# Substitutions in a minibinder against septicolysin

The target was septicolysin, with this sequence: MPLRCLKPYVLKEINLKLAEALSIRADLQRKVSQLKERILRNAKIQVDEKPAEDPNELLLDLNQASKELVALVKKINKTNNVLKFDQNNTMADILAEREQLASLRDLYRELAKQATVSQDRYKKLEIKFMPAVDVKTVQKQADDYAKQFRELDVRIQALNWTVDLIE

The binder started from this sequence: MSRRRARFTREQRNFLKALAIAGISPEDAEVVVDRMFERGLTSSAAFLEFVNVVMERPMTLEERLEAVDELAAE

Modelled complex:
């Protein structure tokens, strides 16, 4: 039995779930961010000081981590674009809808907040203000978007655990 | 009992994680996963359909198992 059949030990015998891949992506993103900071912090040294870390070695680590991150992001994107969420939508389509729901939730929450009038503030300007929207209705719509977001997000997160990453 | 939990396959453990996300207790999730795999409901599509059913209203364990059986009967 050639050992070469066992070399890609994890990839050949166990498929990563999409949820696992997303977690690894987050770890790699943090690693890249931390390496960038460490590299820049060690860019100069005083003549009589020894650097805490060699930035040339950190750059090698960064290049490897960045290569791994790009490779993983490509696989995640491929999986999301191929995976059918329902008859009409891929996972990528549904992720876009979730982002829209979050954006609308945030907008309606902020609209309700901004439309709430404080008399003391505007009295100094000798200008009277009133809400241009029905604040209670706007807040109810914000709550509805938040509910839709949570329900869709639960389905997405649950599905991420049942779907294999396309290698 | 303890051996059954220790012997859940990787795929079954992933379903347990997914059911926990959907708000099902660990004890009930183990029973549901056993029933789903027994009935052949192991695809992501079947799982999503089950999650949609159990998220529509609060359900007892018995009602959840009935939902599994109904989905399996197609």
């Amino acid at each position: 039995m050639p050992l070469r059949c066992l070399k890609p030990y994890v990839l050949k015998e166990i498929n990563l779930k999409l949820a696992e891949a997303l977690s690894i992506r987050a770890d790699l993103q943090r690693k890249v961010s931390q390496l960038k900071e460490r590299i820049l912090r060690n860019a100069k040294i005083q003549v009589d000081e020894k650097p805490a870390e060699d930035p040339n070695e950190l750059l090698l680590d960064l290049n490897q981590a960045s290569k791994e991150l790009v490779a993983l992001v490509k696989k995640i994107n491929k999986t999301n674009n191929v995976l059918k969420f329902d008859q009409n939508n891929t996972m990528a389509d549904i992720l876009a809808e979730r982002e829209q729901l979050a954006s609308l939730r945030d907008l309606y929450r902020e609209l309700a907040k901004q439309a709430t009038v404080s008399q003391d503030r505007y009295k100094k300007l000798e200008i009277k203000f009133m809400p241009a929207v029905d604040v209670k209705t706007v807040q109810k719509q914000a709550d509805d978007y938040a509910k839709q977001f949570r329900e869709l997000d639960v389905r997405i997160q649950a599905l991420n655990w049942t779907v294999d990453l396309i290698e | 009992m303890s051996r059954r939990r220790a012997r859940f396959t990787r795929e079954q453990r992933n379903f347990l994680k997914a059911l926990a996300i959907a708000g099902i207790s660990p004890e009930d999730a183990e029973v549901v996963v056993d029933r789903m795999f027994e009935r052949g409901l192991t695809s992501s599509a079947a799982f999503l359909e089950f999650v949609n059913v159990v998220m529509e209203r609060p359900m007892t364990l018995e009602e959840r198992l009935e939902a599994v059986d109904e989905l399996a009967a197609e």

All structures and outcomes here were computed, and none has been checked by experiment.

## Helix 2 of the binder

Let's begin with A18E and I21K, and their predicted consequence for complex formation: a loss relative to the parent, meaning the best design so far. In helix 2, the binder's A18 had rested on target A158, and its I21 on target V154 and Q157. With both substituted, the binder could not be placed reliably. Long, charged side chains probably suited this largely nonpolar patch poorly, though either could have been responsible.

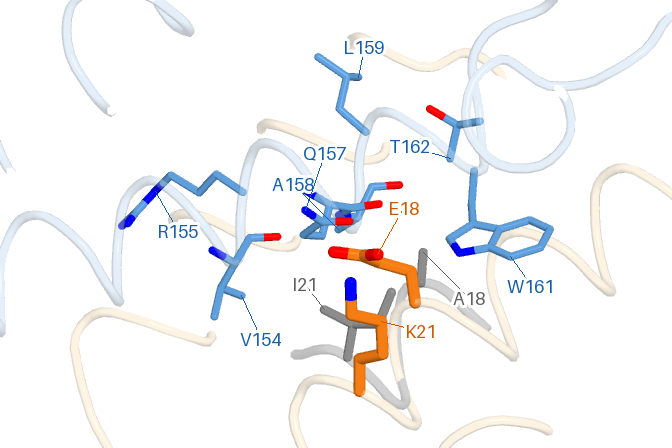
A18E and I21K are laid onto the parent's pose, with old side chains in gray, new ones in orange, and target residues including V154, Q157 and A158 in blue. Only one of the repeated predictions is pictured each time, with dashes for its possible hydrogen bonds; the text follows the consensus of the predictions, so the two can differ.

So, the N14R variant versus the parent: the variant was predicted to bind more weakly. The binder's N14 had lain against target K17 and W161, and with arginine there no dependable pose emerged. Its extra length, or its positive charge beside the target's lysine, may have been the difficulty.

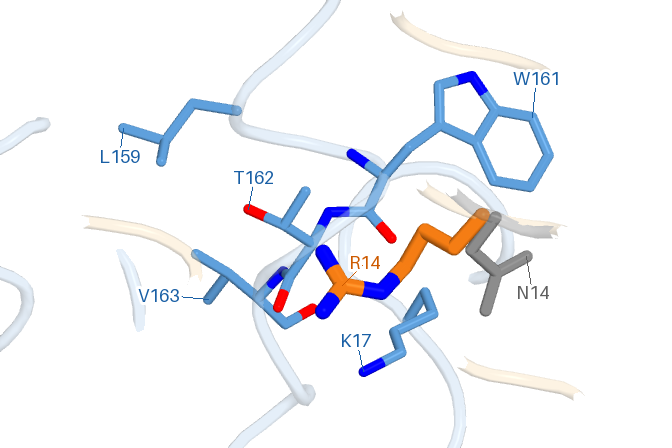
N14R is overlaid on the parent's pose near target K17, W161 and T162.

## Helix 4 and the helices around it

Swapped into the parent, S44P greatly boosted predicted binding. The serine, in helix 4, had formed hydrogen bonds to the backbone and side chain of target T162. Proline gave those up and nestled against target T162 and V163. Elsewhere, binder V51 reached target A158, while binder N14, A18 and L48 let go of target K17, A158 and F85, respectively. A rigid, nonpolar ring apparently served this spot better than a hydroxyl. This variant became the parent.

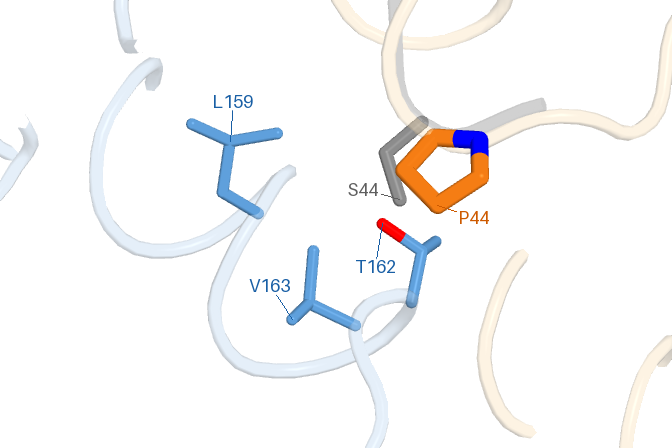
S44P is shown beside target L159, T162 and V163.

Of the two, the new parent and a variant with E27R and L48I, the better predicted binder was the parent, by far. Binder position 27, in helix 3, had no lasting contact with the target in either form. In helix 4, L48 had spanned target R155 and L159, whereas isoleucine reached only L159, and binder A18 replaced V51 against target A158. Isoleucine's branching near the backbone may have spoiled the fit, but the charge reversal could also have mattered.

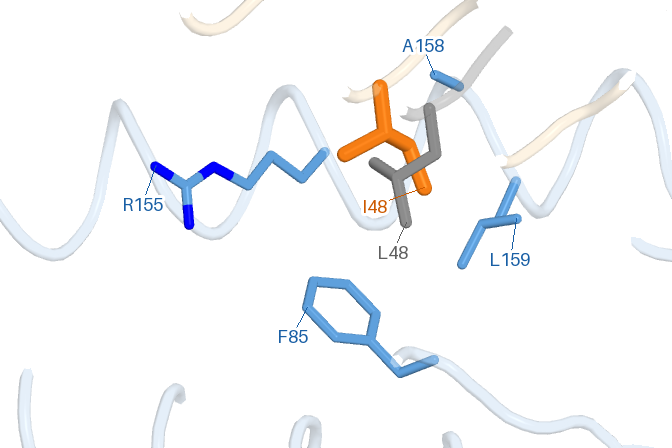
L48I is shown with target F85, R155, A158 and L159.

The binder bearing N14R and N52Y was predicted to engage the target far less tightly than the parent. Its N14 had leaned on target W161, and its N52, in helix 4, had hydrogen-bonded to target R155. The variant's placement was too uncertain to assign new contacts. N14R had already hurt on its own, so the bulky tyrosine's share was unclear.

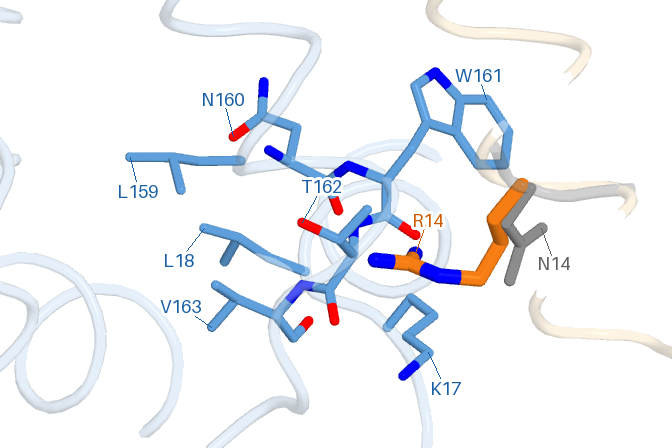
N14R is superimposed on the parent's pose among target residues including K17, N160 and W161.

Next came F47L with L48M, and the computed consequence for the complex was a loss. The binder's F47, in helix 4, had covered target A158 and T162, and leucine kept only T162. Methionine preserved the contacts with target R155 and L159. Binder A18 again displaced V51 at target A158, and binder N14 and R10 approached target K17, the latter bringing like charges together. Losing the broad ring was a plausible cause, though this pair could not isolate it.

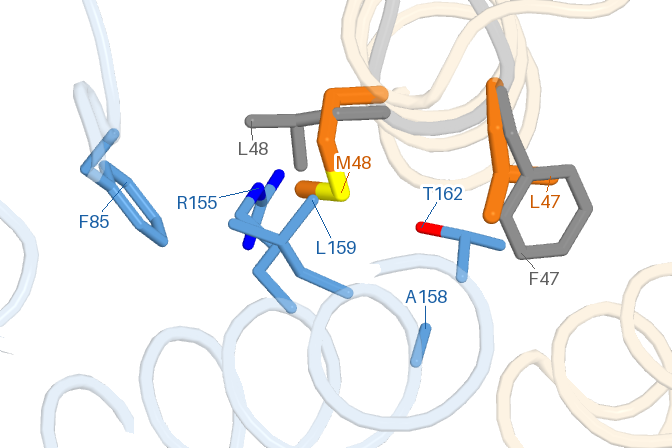
F47L and L48M appear against target R155, A158, L159 and T162.

Then the F47N and N52Q variant versus the parent: they were predicted to bind about equally. Asparagine only grazed target T162, while glutamine traded the hydrogen bond to target R155 for one to the backbone of target F85 and lay against target L159. The whole pose shifted. Binder F15 and P44 lost their packing around target T162, while binder A18 and I21 met target A158 and binder N14 met target K17. The new arrangement may have offset the missing ring, but the parent was kept.

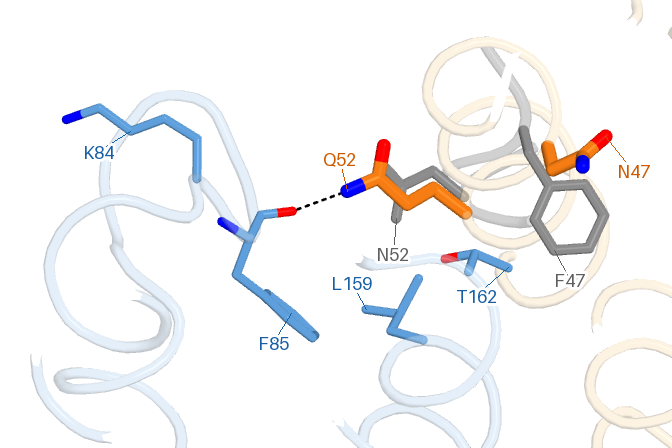
F47N and N52Q are shown near target K84, F85, L159 and T162, with the parent laid onto the variant's pose.

## The target surface from V154 to T162

Introduced together, I21P and N52D severely impaired modelled binding. The local contacts hardly explained it: proline still touched target V154 and Q157, and aspartate turned the hydrogen bond with target R155 into a salt bridge. However, binder V51 came away from target A158, and binder M55 from target R155. Proline cannot donate a backbone hydrogen bond, so it may have disturbed helix 2.

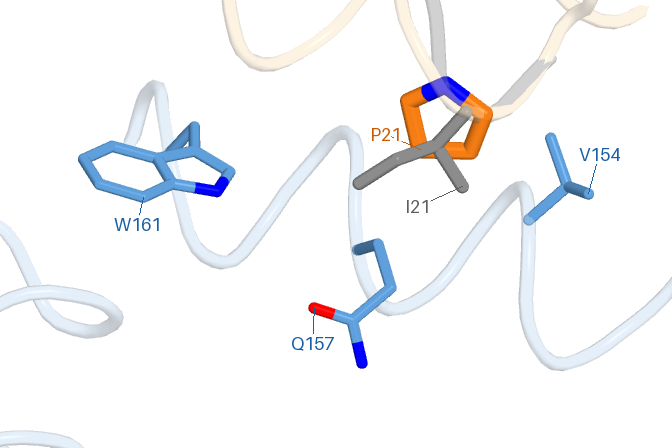
I21P is shown facing target V154, Q157 and W161.

Between the parent and the variant with N14S and I21R, the predictions strongly preferred the parent. Binder N14 had touched target W161, and binder I21 had covered target V154 and Q157, but the variant found no convincing pose. As with the earlier lysine, a positive charge at position 21 may have been unwelcome, although neither was tested alone.

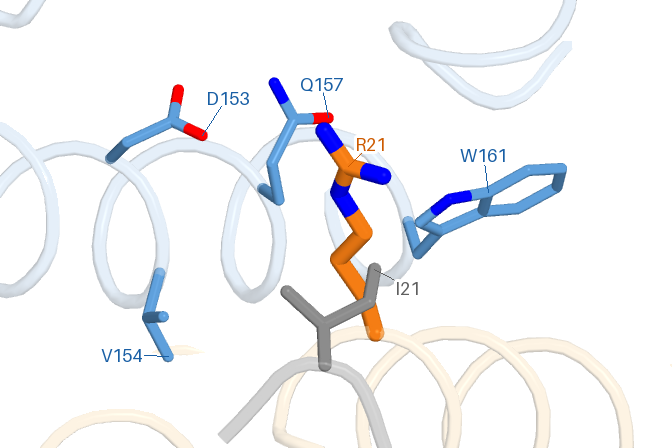
I21R appears with target D153, V154, Q157 and W161.

The binder carrying A18S and V51F was expected to hold the target much less tightly than the parent. In the parent, A18 sat against target W161 and V51, from helix 4, against target A158. The variant could not be positioned with confidence. A hydroxyl in a nonpolar contact, or a large ring where valine had fitted, could each have disrupted the packing.

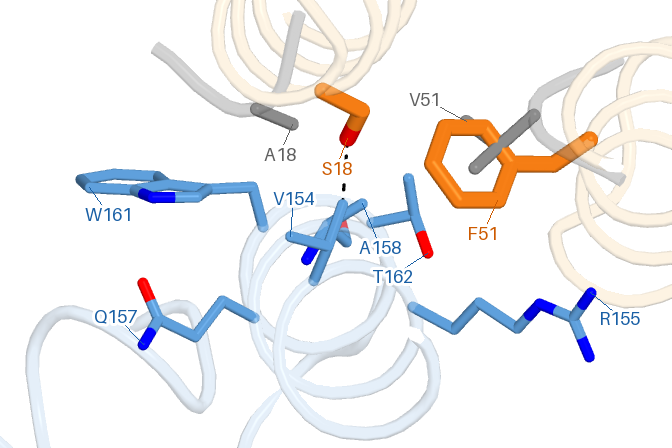
A18S and V51F are shown around target V154, R155, A158 and W161.

Now A18R with F47V, and its predicted effect on complex formation: a large loss. Binder A18 had met target W161, and binder F47 had lain over target A158 and T162. No trustworthy pose remained. Arginine may have crowded one site while valine left the other underfilled.

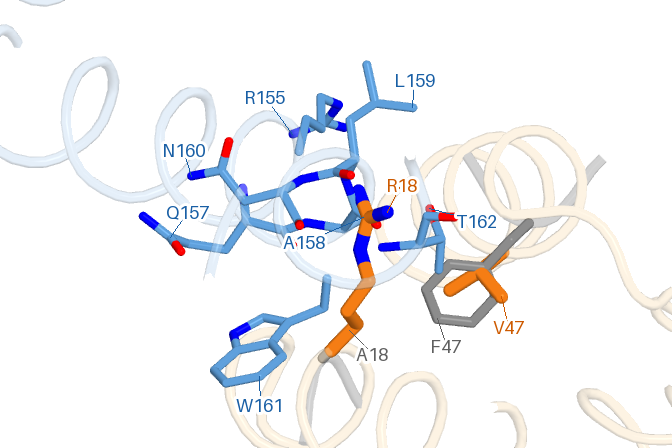
A18R and F47V are laid onto the parent's pose beside target A158, W161 and T162.

So, N14D with A18I versus the parent: the variant's computed binding was far weaker. Both original residues had touched target W161, and their replacements left the pose unresolved. Isoleucine is nonpolar, so size alone might have been a problem at position 18, but the aspartate could equally have done the damage.

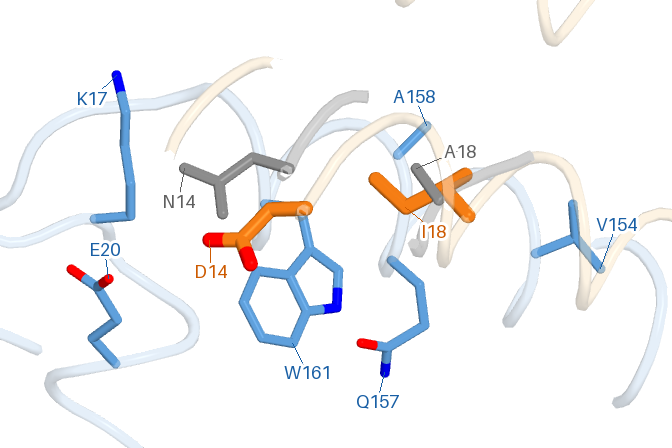
N14D and A18I are overlaid on the parent's pose near target K17, E20, A158 and W161.

## Outside the contact surface

Swapped into the parent, R3E and V53I improved predicted binding. Neither binder position, 3 in helix 1 or 53 in helix 4, touched the target consistently before or after, so the contacts offered no explanation. Altered overall charge or packing within the binder were possibilities. Both substitutions were carried forward alongside S44P.

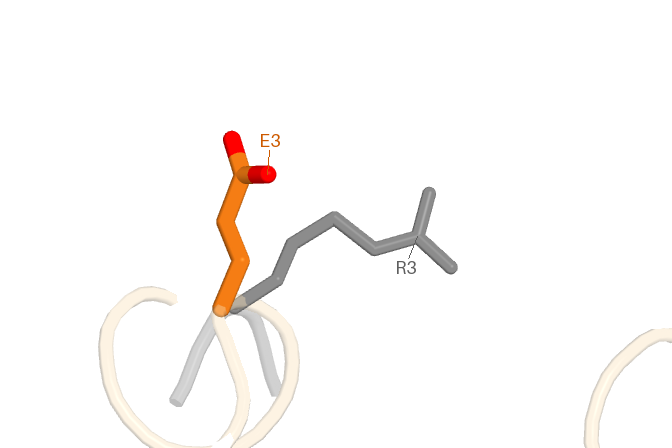
R3E is shown with no target residue near enough to be drawn.

## Where helices 2 and 4 meet the target

Of the two, this parent and a variant with A18G and A22V, the better predicted binder was the variant. Binder A18 had rested on target W161, whereas glycine only brushed target A158 and W161. A turn further along helix 2, valine kept alanine's light touch on target V154 and added one on target A158. Binder E11 gained a salt bridge to target K17, despite nearing the like-charged target D164. Binder N14 also settled against that lysine, while binder V51 left target A158. Removing bulk at one turn and adding it at the next may have reseated the helix. Neither substitution could be credited alone, and both entered the parent.

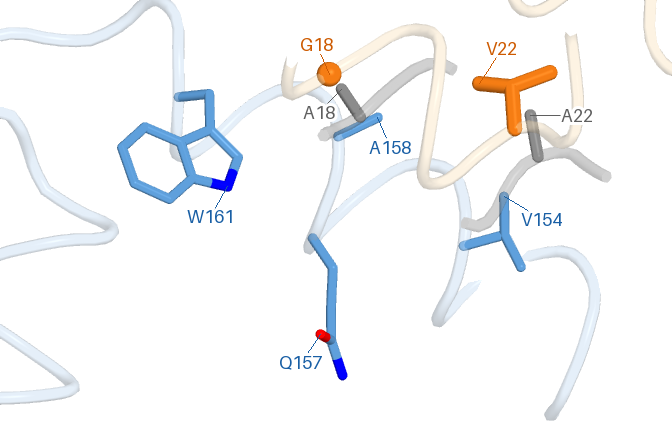
A18G and A22V are shown opposite target V154, Q157, A158 and W161.

The binder bearing L48A was modelled as engaging the target less tightly than that parent. By now the leucine reached target F85, R155 and L159, and alanine retained only L159. Binder V51 picked up target R155, but apparently could not make up for the lost nonpolar surface.

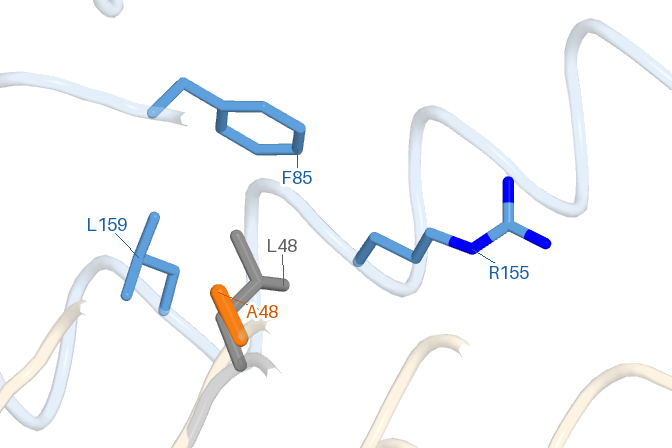
L48A appears beside target F85, R155 and L159.

For I21L with N52V, the predicted consequence for the complex was a large loss. Binder I21 had spread across target V154, Q157 and A158, while leucine held only Q157. Valine at 52 touched target R155, as binder V51 now did, but could not supply asparagine's hydrogen bond. Either the altered shape or the missing polar group could have been costly.

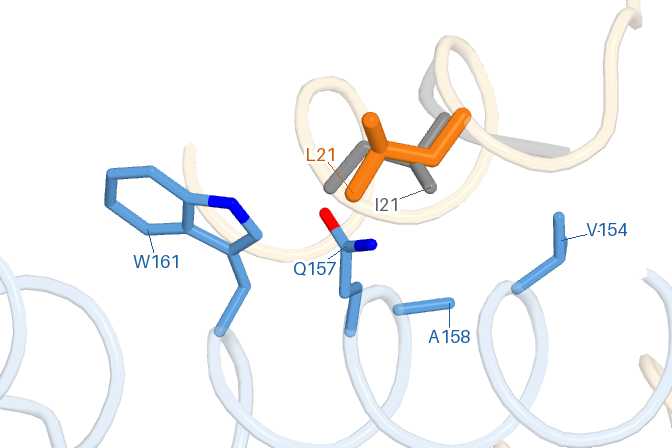
I21L is shown with target V154, Q157, A158 and W161.

Then the binder's K17R variant versus the parent: predicted binding was about the same. Lysine and arginine at this helix 2 position both lay along target W161, suggesting that either long, positive side chain suited the aromatic ring. The parent kept its lysine.

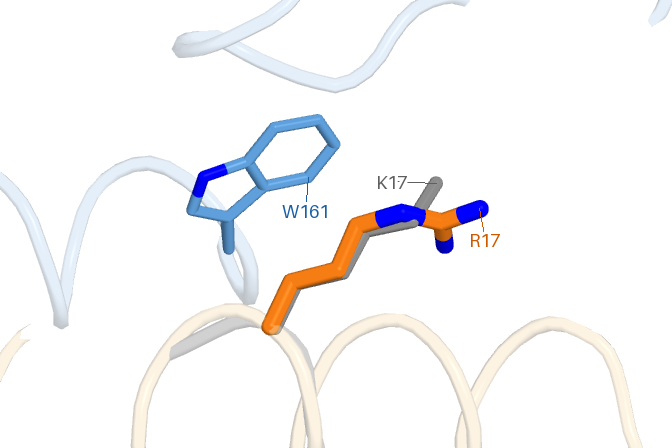
The binder's K17R substitution is shown against target W161.

Placed in the parent on its own, F47I sharply impaired computed binding. Phenylalanine had bridged target A158, L159 and T162, and isoleucine reached only T162. In this pose, the ring's breadth seemed to matter more than nonpolar character alone. The one variant that had shed the ring without penalty also carried N52Q and sat differently on the target.

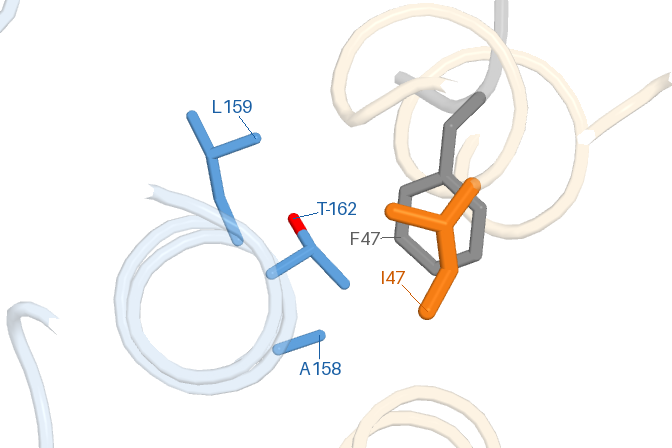
F47I is shown next to target A158, L159 and T162.

## The whole interface

The best design combined R3E, A18G, A22V, S44P and V53I. Its interface was modelled with confidence, and it was predicted to bind far better than the starting design.

Its sequence was: MSERRARFTREQRNFLKGLAIVGISPEDAEVVVDRMFERGLTSPAAFLEFVNIVMERPMTLEERLEAVDELAAE

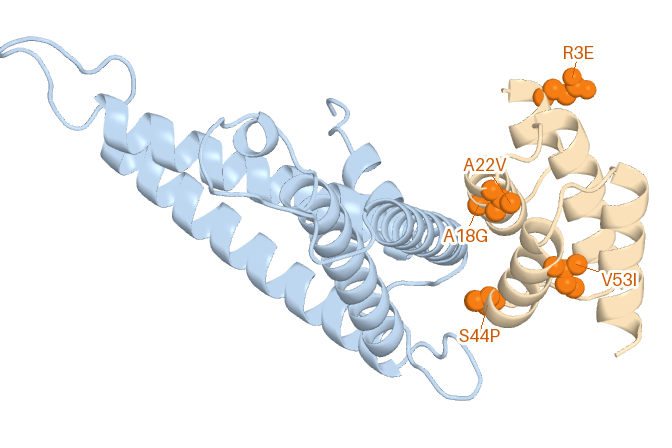
The whole final complex shows the target in pale blue, the binder in pale orange, and the side chains that differ from the start as orange spheres.

So what did septicolysin want from a binder? On helix 4, the predictions favored proline at 44 against target T162 and V163, phenylalanine at 47 across target A158, L159 and T162, and leucine at 48 against target F85, R155 and L159. Single substitutions supported all three. The favored design also kept M55 on target E151, V154 and R155, and a hydrogen bond from its N52 to target R155.

On helix 2, the predictions favored asparagine at 14 and either lysine or arginine at 17, both beside target W161. They also favored a tiny residue at 18, best as glycine paired with valine at 22, and isoleucine at 21 over target V154, Q157 and A158, though that evidence came from paired substitutions. Binder R10 and E11 supplied salt bridges to target E20 and K17, and binder F15 touched target T162, but these were never varied.

The predictions argued against arginine at binder position 14, alanine at 48, and a smaller aliphatic side chain at 47. Less directly, they argued against anything larger than alanine at 18, charge or proline at 21, and a bulky ring at 51. Even swaps between similar nonpolar residues often came with a predicted cost, so this surface appeared to ask for side chains of a particular shape.